Designing an antibody Fv against a Curtobacterium 3-hydroxyacyl-CoA dehydrogenase

Target, 3-hydroxyacyl-CoA dehydrogenase (possibly a single domain): MAEQARRVGDVAGRVEPPRLTVVPPPNDVEETARALGLCVAEILTGAREVDSIARWITDEVHRHLQQRAAIASRSRQLGGRSRARALLRVGSVIVCRPADGVAEATVIVHTRSHARAVAMRLEERQGRWRATAVGVL

Starting Fv: VH: EVKLEESGGGLVQPGGSMKLSCVASGITFSDYFMSWVRQSPEKGLEWVAEILSKAKSYATHYAASVKGRFTISRDDSKSSVYLQMNNLRPEDTGIYYCTTEKYDEDYFLYWGQGTSLTVSS VL: DIVLTQSPASLAVSLGQRATISCRASESANEFETYNMNWFQQRPGQPPKLLIYATSNLASGVPARFSGSGSGTDFSLNIHPMEEDDTAMYFCQQDGLDSITFGGGTKLEIK

The predicted pose of the binder on its target:
């Protein structure tokens, strides 16, 4: 549940080597990726509206997530289920930096029965990181 | 030159209603997110509401203290944003600022001079 | 909501010296949070003016004697050297996923 996933994610995401060259970015892209990964998973379960993260995603990602959320909502209604709050926990977060101002992240989000990967590309503009692509595996 | 001008403030009794307006010039208004921020001696600066750009489907968000009582709206053809305030309370008293940000630029970069609202018997 | 606690509430600094204003962000009820920390200056009778965005970036037209920094939930605004025009209220502000909140303000004046 959340404790197991958080411990793995926290260790991977919080520990930096004692290297002296910590780049002082205006914000922490790993924390942003972790938070957005959870938000995306919540959107797909119906627990969160896409619009709540509109300032953190591009217009293209916004349209993509709206389409994914509508499909997920239709499936829940056709299955006859009322929306029950899914219990979501972030597991590991893997971030790489292929270029300056660009990050690629994979956030593992656990449900009660399985795990899903949320992949995202983030780009920084004027100190603000935003998701420019999002995929759910 | 960017200019924001608020209007519509005044004196109102508790439980009453008031509508604020803000007219913008010097920007491509439809590209901007618009917000209302209020200021009082008791609570300082307090974000009230926002309405996003056309590209973000005009999504709206509200502070918990005003949700259900206040409605933000905009009219891009008039370069205007509005705040409809219902069921007003004494704690809504303050100076109301209209402010902007653009999706990929500075946060709350442009501010109006503010319009004063007093909610009192 | 993230509560921002500024300190000190009031500060007097001699011309040419360094002024340091602190802002501490509370932890939210959400297990994971992300936000950008900004700083505003408000001179008497004027609306707030953006100084620093996303922790350390100077807003357009803001002099280099202003700087911002942060680590964890602790953030600072520095003014060096202090000038007469810097007499104002200063507010930190966070722009997060779930909320937008301001600090209580710090009054800065010439000693």
């Amino acid at each position: 549940m959340a404790e197991q996933a958080r411990r793995v994610g926290d260790v991977a995401g919080r520990v930096e080597p004692p290297r002296l060259t910590v780049v002082p970015p205006p914000n922490d892209v790993e924390e942003t990726a972790r938070a957005l990964g959870l938000c995306v998973a919540e959107i797909l379960t119906g627990a969160r509206e896409v619009d709540s993260i509109a300032r953190w995603i591009t217009d293209e990602v916004h349209r993509h997530l709206q389409q994914r959320a509508a499909i997920a909502s239709r499936s829940r209604q056709l299955g006859g289920r009322s929306r029950a709050r899914a219990l979501l926990r972030v597991g590991s977060v893997i971030v790489c930096r292929p270029a300056d101002g660009v990050a690629e992240a994979t956030v593992i989000v656990h449900t009660r029965s399985h795990a899903r990967a949320v992949a995202m590309r983030l780009e920084e503009r004027q100190g603000r990181w935003r998701a420019t692509a999002v995929g759910v595996l | 030159e960017v200019k924001l001008e608020e209007s519509g403030g005044g004196l109102v009794q508790p439980g009453g209603s008031m509508k604020l307006s803000c007219v913008a010039s010097g920007i491509t208004f439809s590209d901007y997110f618009m917000s209302w921020v209020r200021q009082s001696p008791e609570k300082g600066l307090e974000w009230v509401a926002e309405i996003l750009s056309k590209a973000k489907s005009y999504a709206t968000h509200y502070a918990a203290s005003v949700k259900g009582r206040f409605t933000i709206s905009r009219d891009d053809s008039k370069s205007s944003v509005y705040l409809q305030m219902n069921n007003l309370r004494p704690e809504d008293t303050g100076i109301y600022y209209c402010t902007t940000e653009k999706y990929d630029e500075d946060y709350f970069l442009y501010w109006g001079q503010g319009t004063s609202l007093t909610v009192s018997s | 909501d993230i509560v921002l606690t500024q300190s000190p509430a009031s500060l007097a600094v001699s011309l040419g010296q360094r002024a340091t204003i602190s802002c501490r962000a509370s932890e939210s009820a959400n297990e994971f949070e992300t936000y950008n920390m900004n700083w505003f200056q408000q001179r008497p009778g004027q609306p707030p003016k953006l100084l620093i965005y996303a922790t350390s970036n100077l807003a357009s037209g803001v002099p280099a004697r202003f700087s911002g920094s942060g680590s964890g939930t602790d953030f600072s605004l520095n003014i060096h050297p202090m000038e007469e025009d810097d007499t104002a209220m200063y507010f930190c502000q966070q722009d997060g996923l779930d909320s937008i909140t301001f600090g209580g303000g710090t009054k800065l004046e010439i000693k």

Every structure and binding outcome here was predicted by computer, and none was measured.

Round 1 combined L:E33G and L:N36T in CDR-L1 (H: and L: mark the binder's heavy and light chains, target residues have no prefix, and each chain is numbered sequentially). Honestly, the mutant looked like a large step backward in predicted binding. L:Glu33 had only grazed Glu31, while L:Asn36 hydrogen-bonded to Asn27. The variant could not be placed reliably on the target. Threonine may have been too short for that bond, or glycine may have loosened the loop.

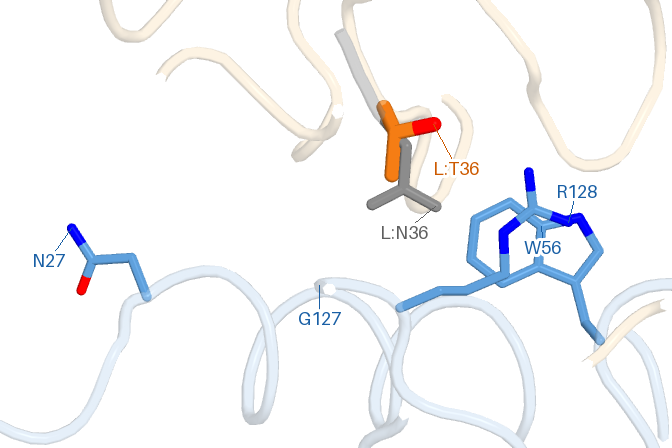
L:N36T near target Asn27, Trp56, Gly127 and Arg128, with the old side chain gray, the new one orange and target residues blue. Each close-up shows one of several predicted models, with close polar atoms joined by dashes; the description keeps to bonds found in a majority of the models.

When L:E33I and L:L97S were introduced in round 2, the modelled complex was much weaker, with no dependable pose. L:Leu97 in CDR-L3 had rested against Ala35, Cys39, Ile53 and Trp56. Small, polar serine would cover this hydrophobic patch poorly, although replacing L:Glu33, as in round 1, may also have hurt.

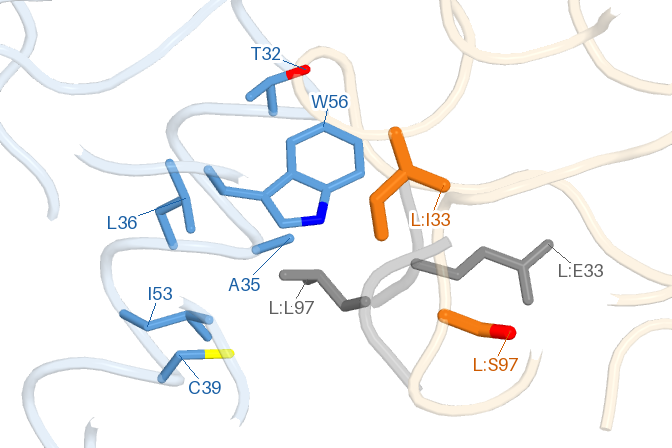
L:L97S and L:E33I laid onto the parent's pose, near target Ala35, Cys39, Ile53 and Trp56.

Introduced into the parent in round 3, H:D104N and L:D95S produced a large loss in predicted binding. These CDR3 aspartates had formed salt bridges, H:Asp104 with Arg125 and L:Asp95 with Arg55. Removing two negative charges opposite an arginine-rich surface plausibly explained why no convincing complex emerged, but their shares could not be separated.

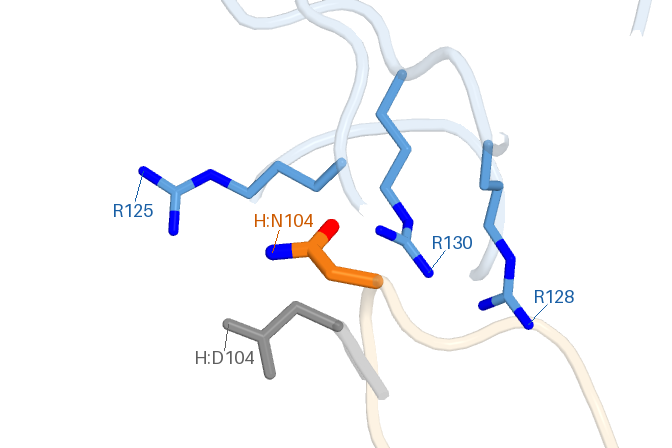
H:D104N laid onto the parent's pose, near target Arg125, Arg128 and Arg130.

In round 4, H:L52R in CDR-H2 and H:D106E in CDR-H3 together strongly disfavored predicted binding. H:Leu52 had brushed Ala54, and H:Asp106 had no stable partner, so lost contacts hardly explained the variant's uncertain placement. One possibility was that a long, positive arginine fitted badly near Arg55.

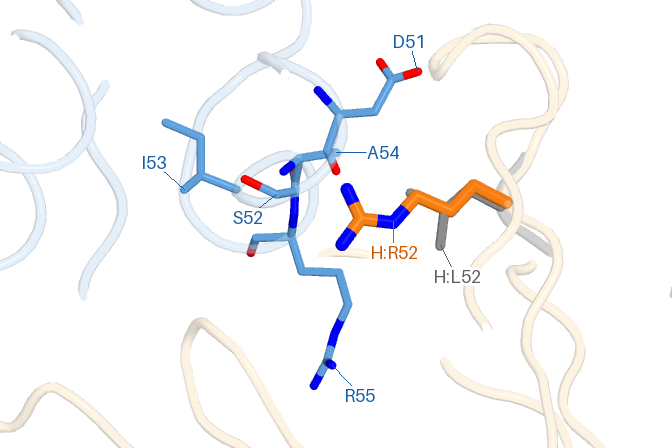
H:L52R laid onto the parent's pose, near target Asp51, Ala54 and Arg55.

Here is what L:D98G did in round 5: it sharply lowered predicted affinity. L:Asp98 in CDR-L3 had formed a salt bridge with Arg48, in a target loop, and no trustworthy pose remained without it. This single change showed that the position mattered, whether through lost charge or glycine's added flexibility.

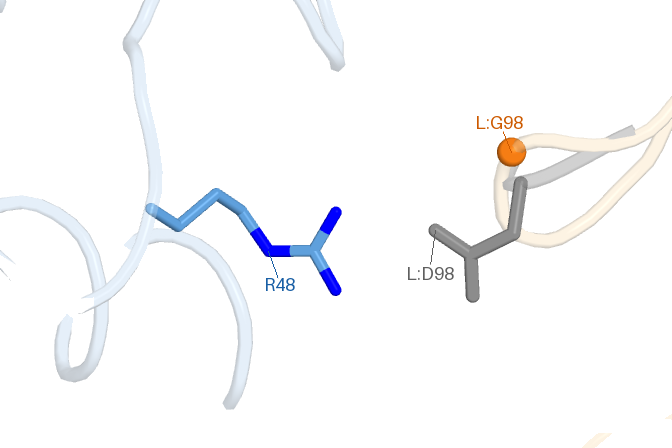
L:D98G laid onto the parent's pose, near target Arg48.

Round 6 paired H:S53K and H:S57N in CDR-H2, and the mutant looked like an improvement in predicted binding. H:Ser53 had lacked a steady contact, and H:Ser57 had just skimmed His62 and Gln66. Now H:Lys53 formed a salt bridge with Asp59, and H:Asn57 hydrogen-bonded to Gln66. The pose shifted, and H:Lys56 also packed against Asp59. Longer polar side chains apparently reached partners on this helix that the serines could not. Both changes were carried forward as the new parent.

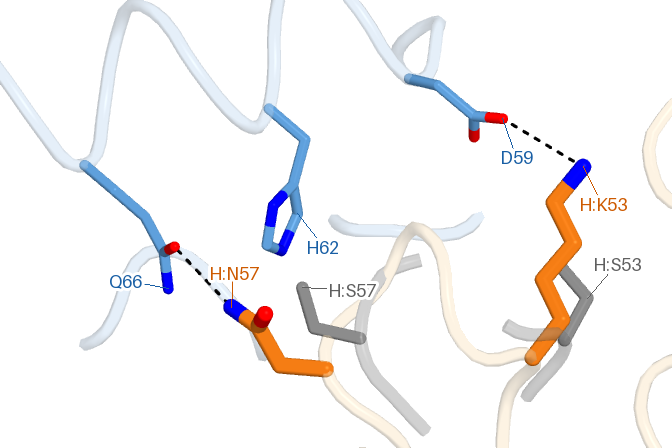
H:S57N and H:S53K near target Asp59, His62 and Gln66, with the old binder laid onto the new pose.

When L:N30Y was introduced in round 7, the computed complex was far weaker. L:Asn30 in CDR-L1 had touched Val8 only lightly. The tyrosine found no lasting partner, and the pose moved. So small a contact did not account for so large a loss.

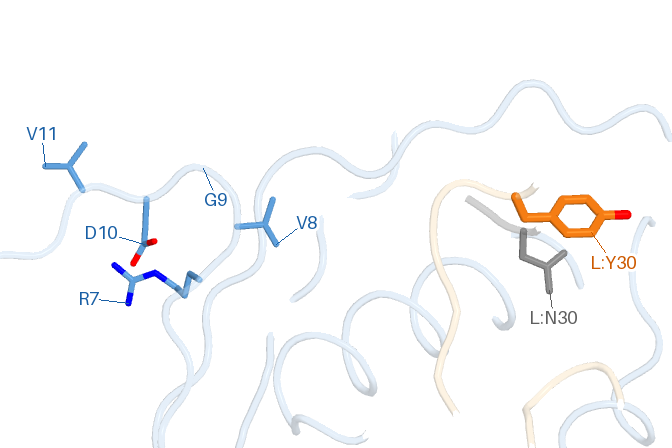
L:N30Y near target Arg7, Val8 and Gly9.

Introduced into the parent in round 8, H:L52I and H:D106H produced essentially no net change in predicted binding. H:Ile52 grazed Ala54 much as leucine had, and also Asp51. H:His106 turned the aspartate's faint contact with Gln126 into packing and a hydrogen bond. However, the pose shifted and L:Leu97 lost Ile53, perhaps cancelling the gain. The parent was kept.

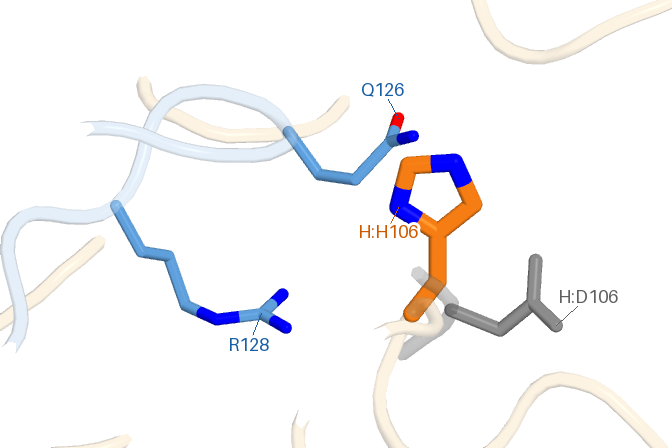
H:D106H near target Gln126 and Arg128.

In round 9, H:K56E and H:E101Y heavily disfavored predicted binding. H:Lys56 had hydrogen-bonded to the backbone of Ala54 and Ile57, packed against Ala54, Asp59 and His62, and formed a salt bridge with Asp59. H:Glu101 in CDR-H3 had paired with Arg55 and Arg128. Glutamate at H:56 would repel Asp59, and tyrosine at H:101 offered the arginines no charge. Either could explain why the binding mode became uncertain.

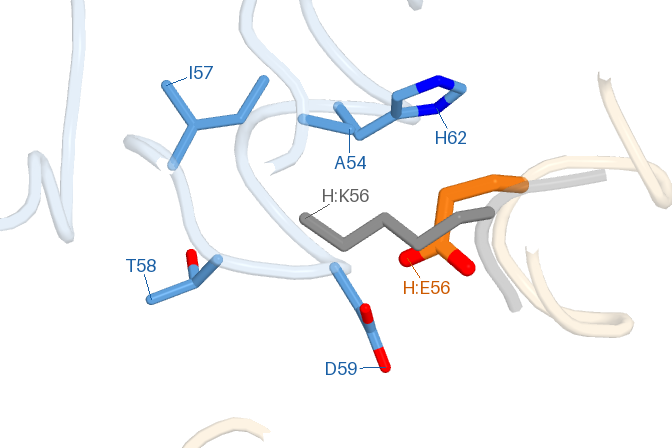
H:K56E near target Ala54, Ile57, Asp59 and His62.

Here is what H:E101K and L:N30H did in round 10: they greatly lowered expected affinity. No credible complex was found. Lysine put a positive charge where H:Glu101 had bridged Arg55 and Arg128, making repulsion a likely cause. Yet L:Asn30, despite its marginal contact with Val8, had already proved sensitive, so histidine may have contributed.

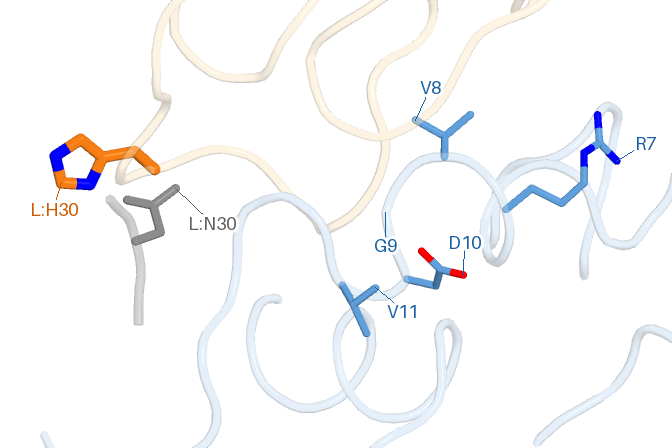
L:N30H near target Arg7, Val8 and Gly9.

Round 11 brought L:Y35M and L:A54V, and the mutant looked like a major step backward in predicted binding. L:Tyr35 in CDR-L1 had lain against Pro26 and shared a backbone hydrogen bond with it, while L:Ala54 in CDR-L2 sat against Gly127. The variant had no well-defined pose. Methionine lacked the flat ring that suits proline, and branched valine may have crowded the close approach to glycine.

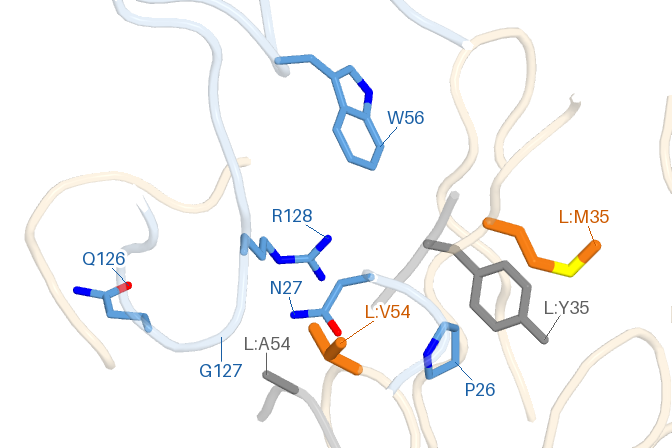
L:A54V and L:Y35M near target Pro26, Gln126 and Gly127.

When L:S28I was introduced in round 12, the predicted complex was much weaker, and its geometry was unresolved. L:Ser28 had made no consistent target contact, so the contacts gave no explanation. A bulky, branched residue may have disturbed the shape of CDR-L1.

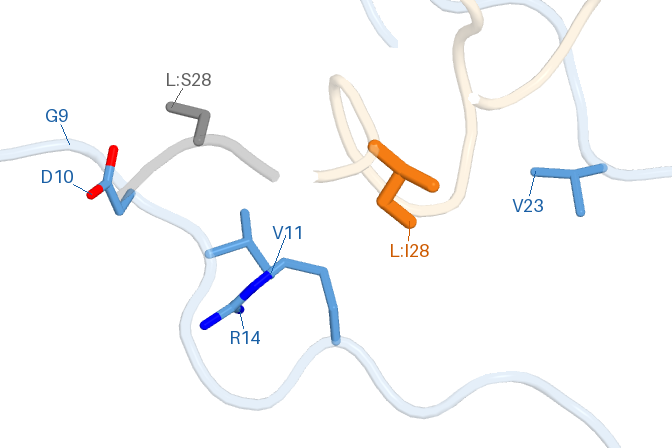
L:S28I laid onto the parent's pose, near target Asp10, Val11, Arg14 and Val23.

Introduced into the parent in round 13, H:Y103F and L:T34I produced a gain in predicted binding. L:Thr34 had hydrogen-bonded to Thr32 and the Pro26 backbone, and packed against Thr32 and Trp56. Isoleucine gave up those bonds but extended the packing to Glu31 and Ala35, suggesting that this site suited a nonpolar side chain. In CDR-H3, H:Phe103 still lay against Arg130 but lacked the tyrosine's backbone hydrogen bond to it. As the pose shifted, L:Asn36 gained packing with Arg128, L:Tyr53 gained a hydrogen bond to Gln126, and L:Leu97 lost Ile53. Neither change could be credited alone, and both entered the parent.

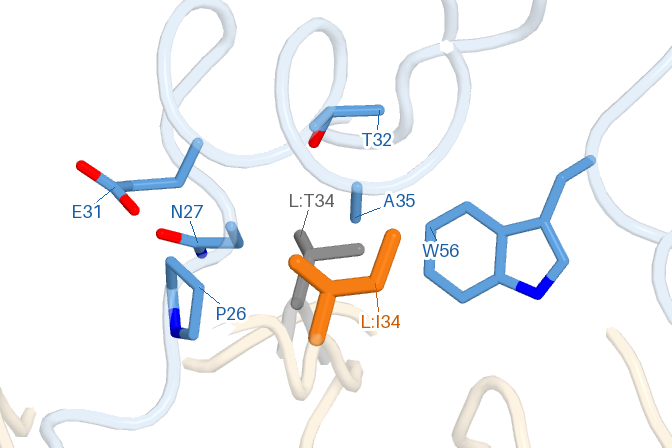
L:T34I near target Pro26, Glu31, Thr32, Ala35 and Trp56.

In round 14, H:D106P within CDR-H3 favored predicted binding and was kept. The aspartate had only brushed Gln126 and Arg128, whereas proline packed against Gln126 and may have stiffened the loop in a useful shape. The gain came even though L:Asp95 lost its salt bridge with Arg55, so that bridge was evidently dispensable in this design.

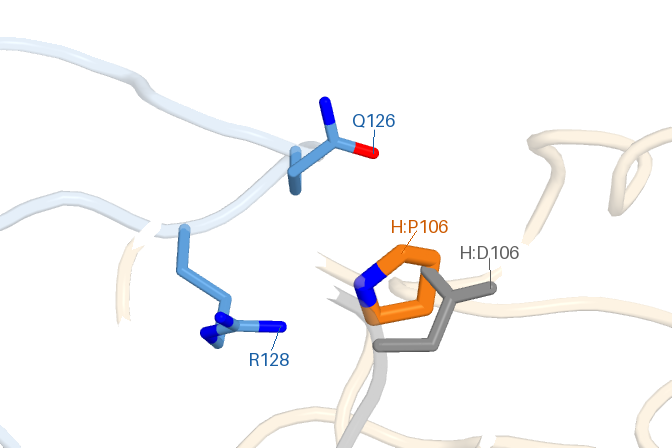
H:D106P near target Gln126 and Arg128.

The best design therefore carried H:S53K, H:S57N, H:Y103F, H:D106P and L:T34I. It was predicted to bind far better than the starting Fv, with a confidently modelled interface.

Final Fv: VH: EVKLEESGGGLVQPGGSMKLSCVASGITFSDYFMSWVRQSPEKGLEWVAEILKKAKNYATHYAASVKGRFTISRDDSKSSVYLQMNNLRPEDTGIYYCTTEKFDEPYFLYWGQGTSLTVSS VL: DIVLTQSPASLAVSLGQRATISCRASESANEFEIYNMNWFQQRPGQPPKLLIYATSNLASGVPARFSGSGSGTDFSLNIHPMEEDDTAMYFCQQDGLDSITFGGGTKLEIK

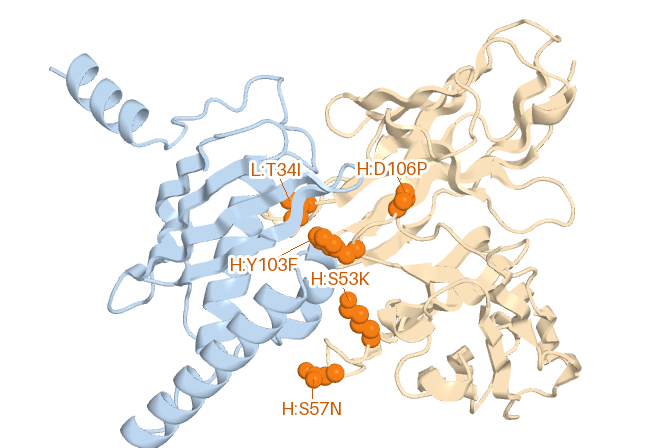
The whole final complex, with the target pale blue, the binder pale orange and side chains that differ from the start as orange spheres.

For this target, the predictions favored long polar side chains opposite the helix bearing Asp59 and Gln66: lysines at H:53 and H:56, and asparagine at H:57. They favored hydrophobic residues at L:32, L:34 and L:97 over the patch around Ala35, Cys39 and Trp56, and an aromatic ring at L:35 against Pro26. Along the stretch from Arg125 to Arg130, they favored rings at H:103, H:106, H:107 and L:53, with a small residue at L:54 and asparagine at L:36. Arg55 ended up paired with H:Glu50 and flanked by H:Phe33, H:Tyr107 and L:Ile100.

The predictions argued against bulk at L:28 and L:30, glycine at L:98, and charge reversals opposite Asp59 or the arginines. Variants that removed acids facing those arginines fared badly, although most carried a second change and several early salt bridges were absent from the final model. Residues with little contact offered room for gains in the heavy-chain loops, but were no guarantee of a safe change.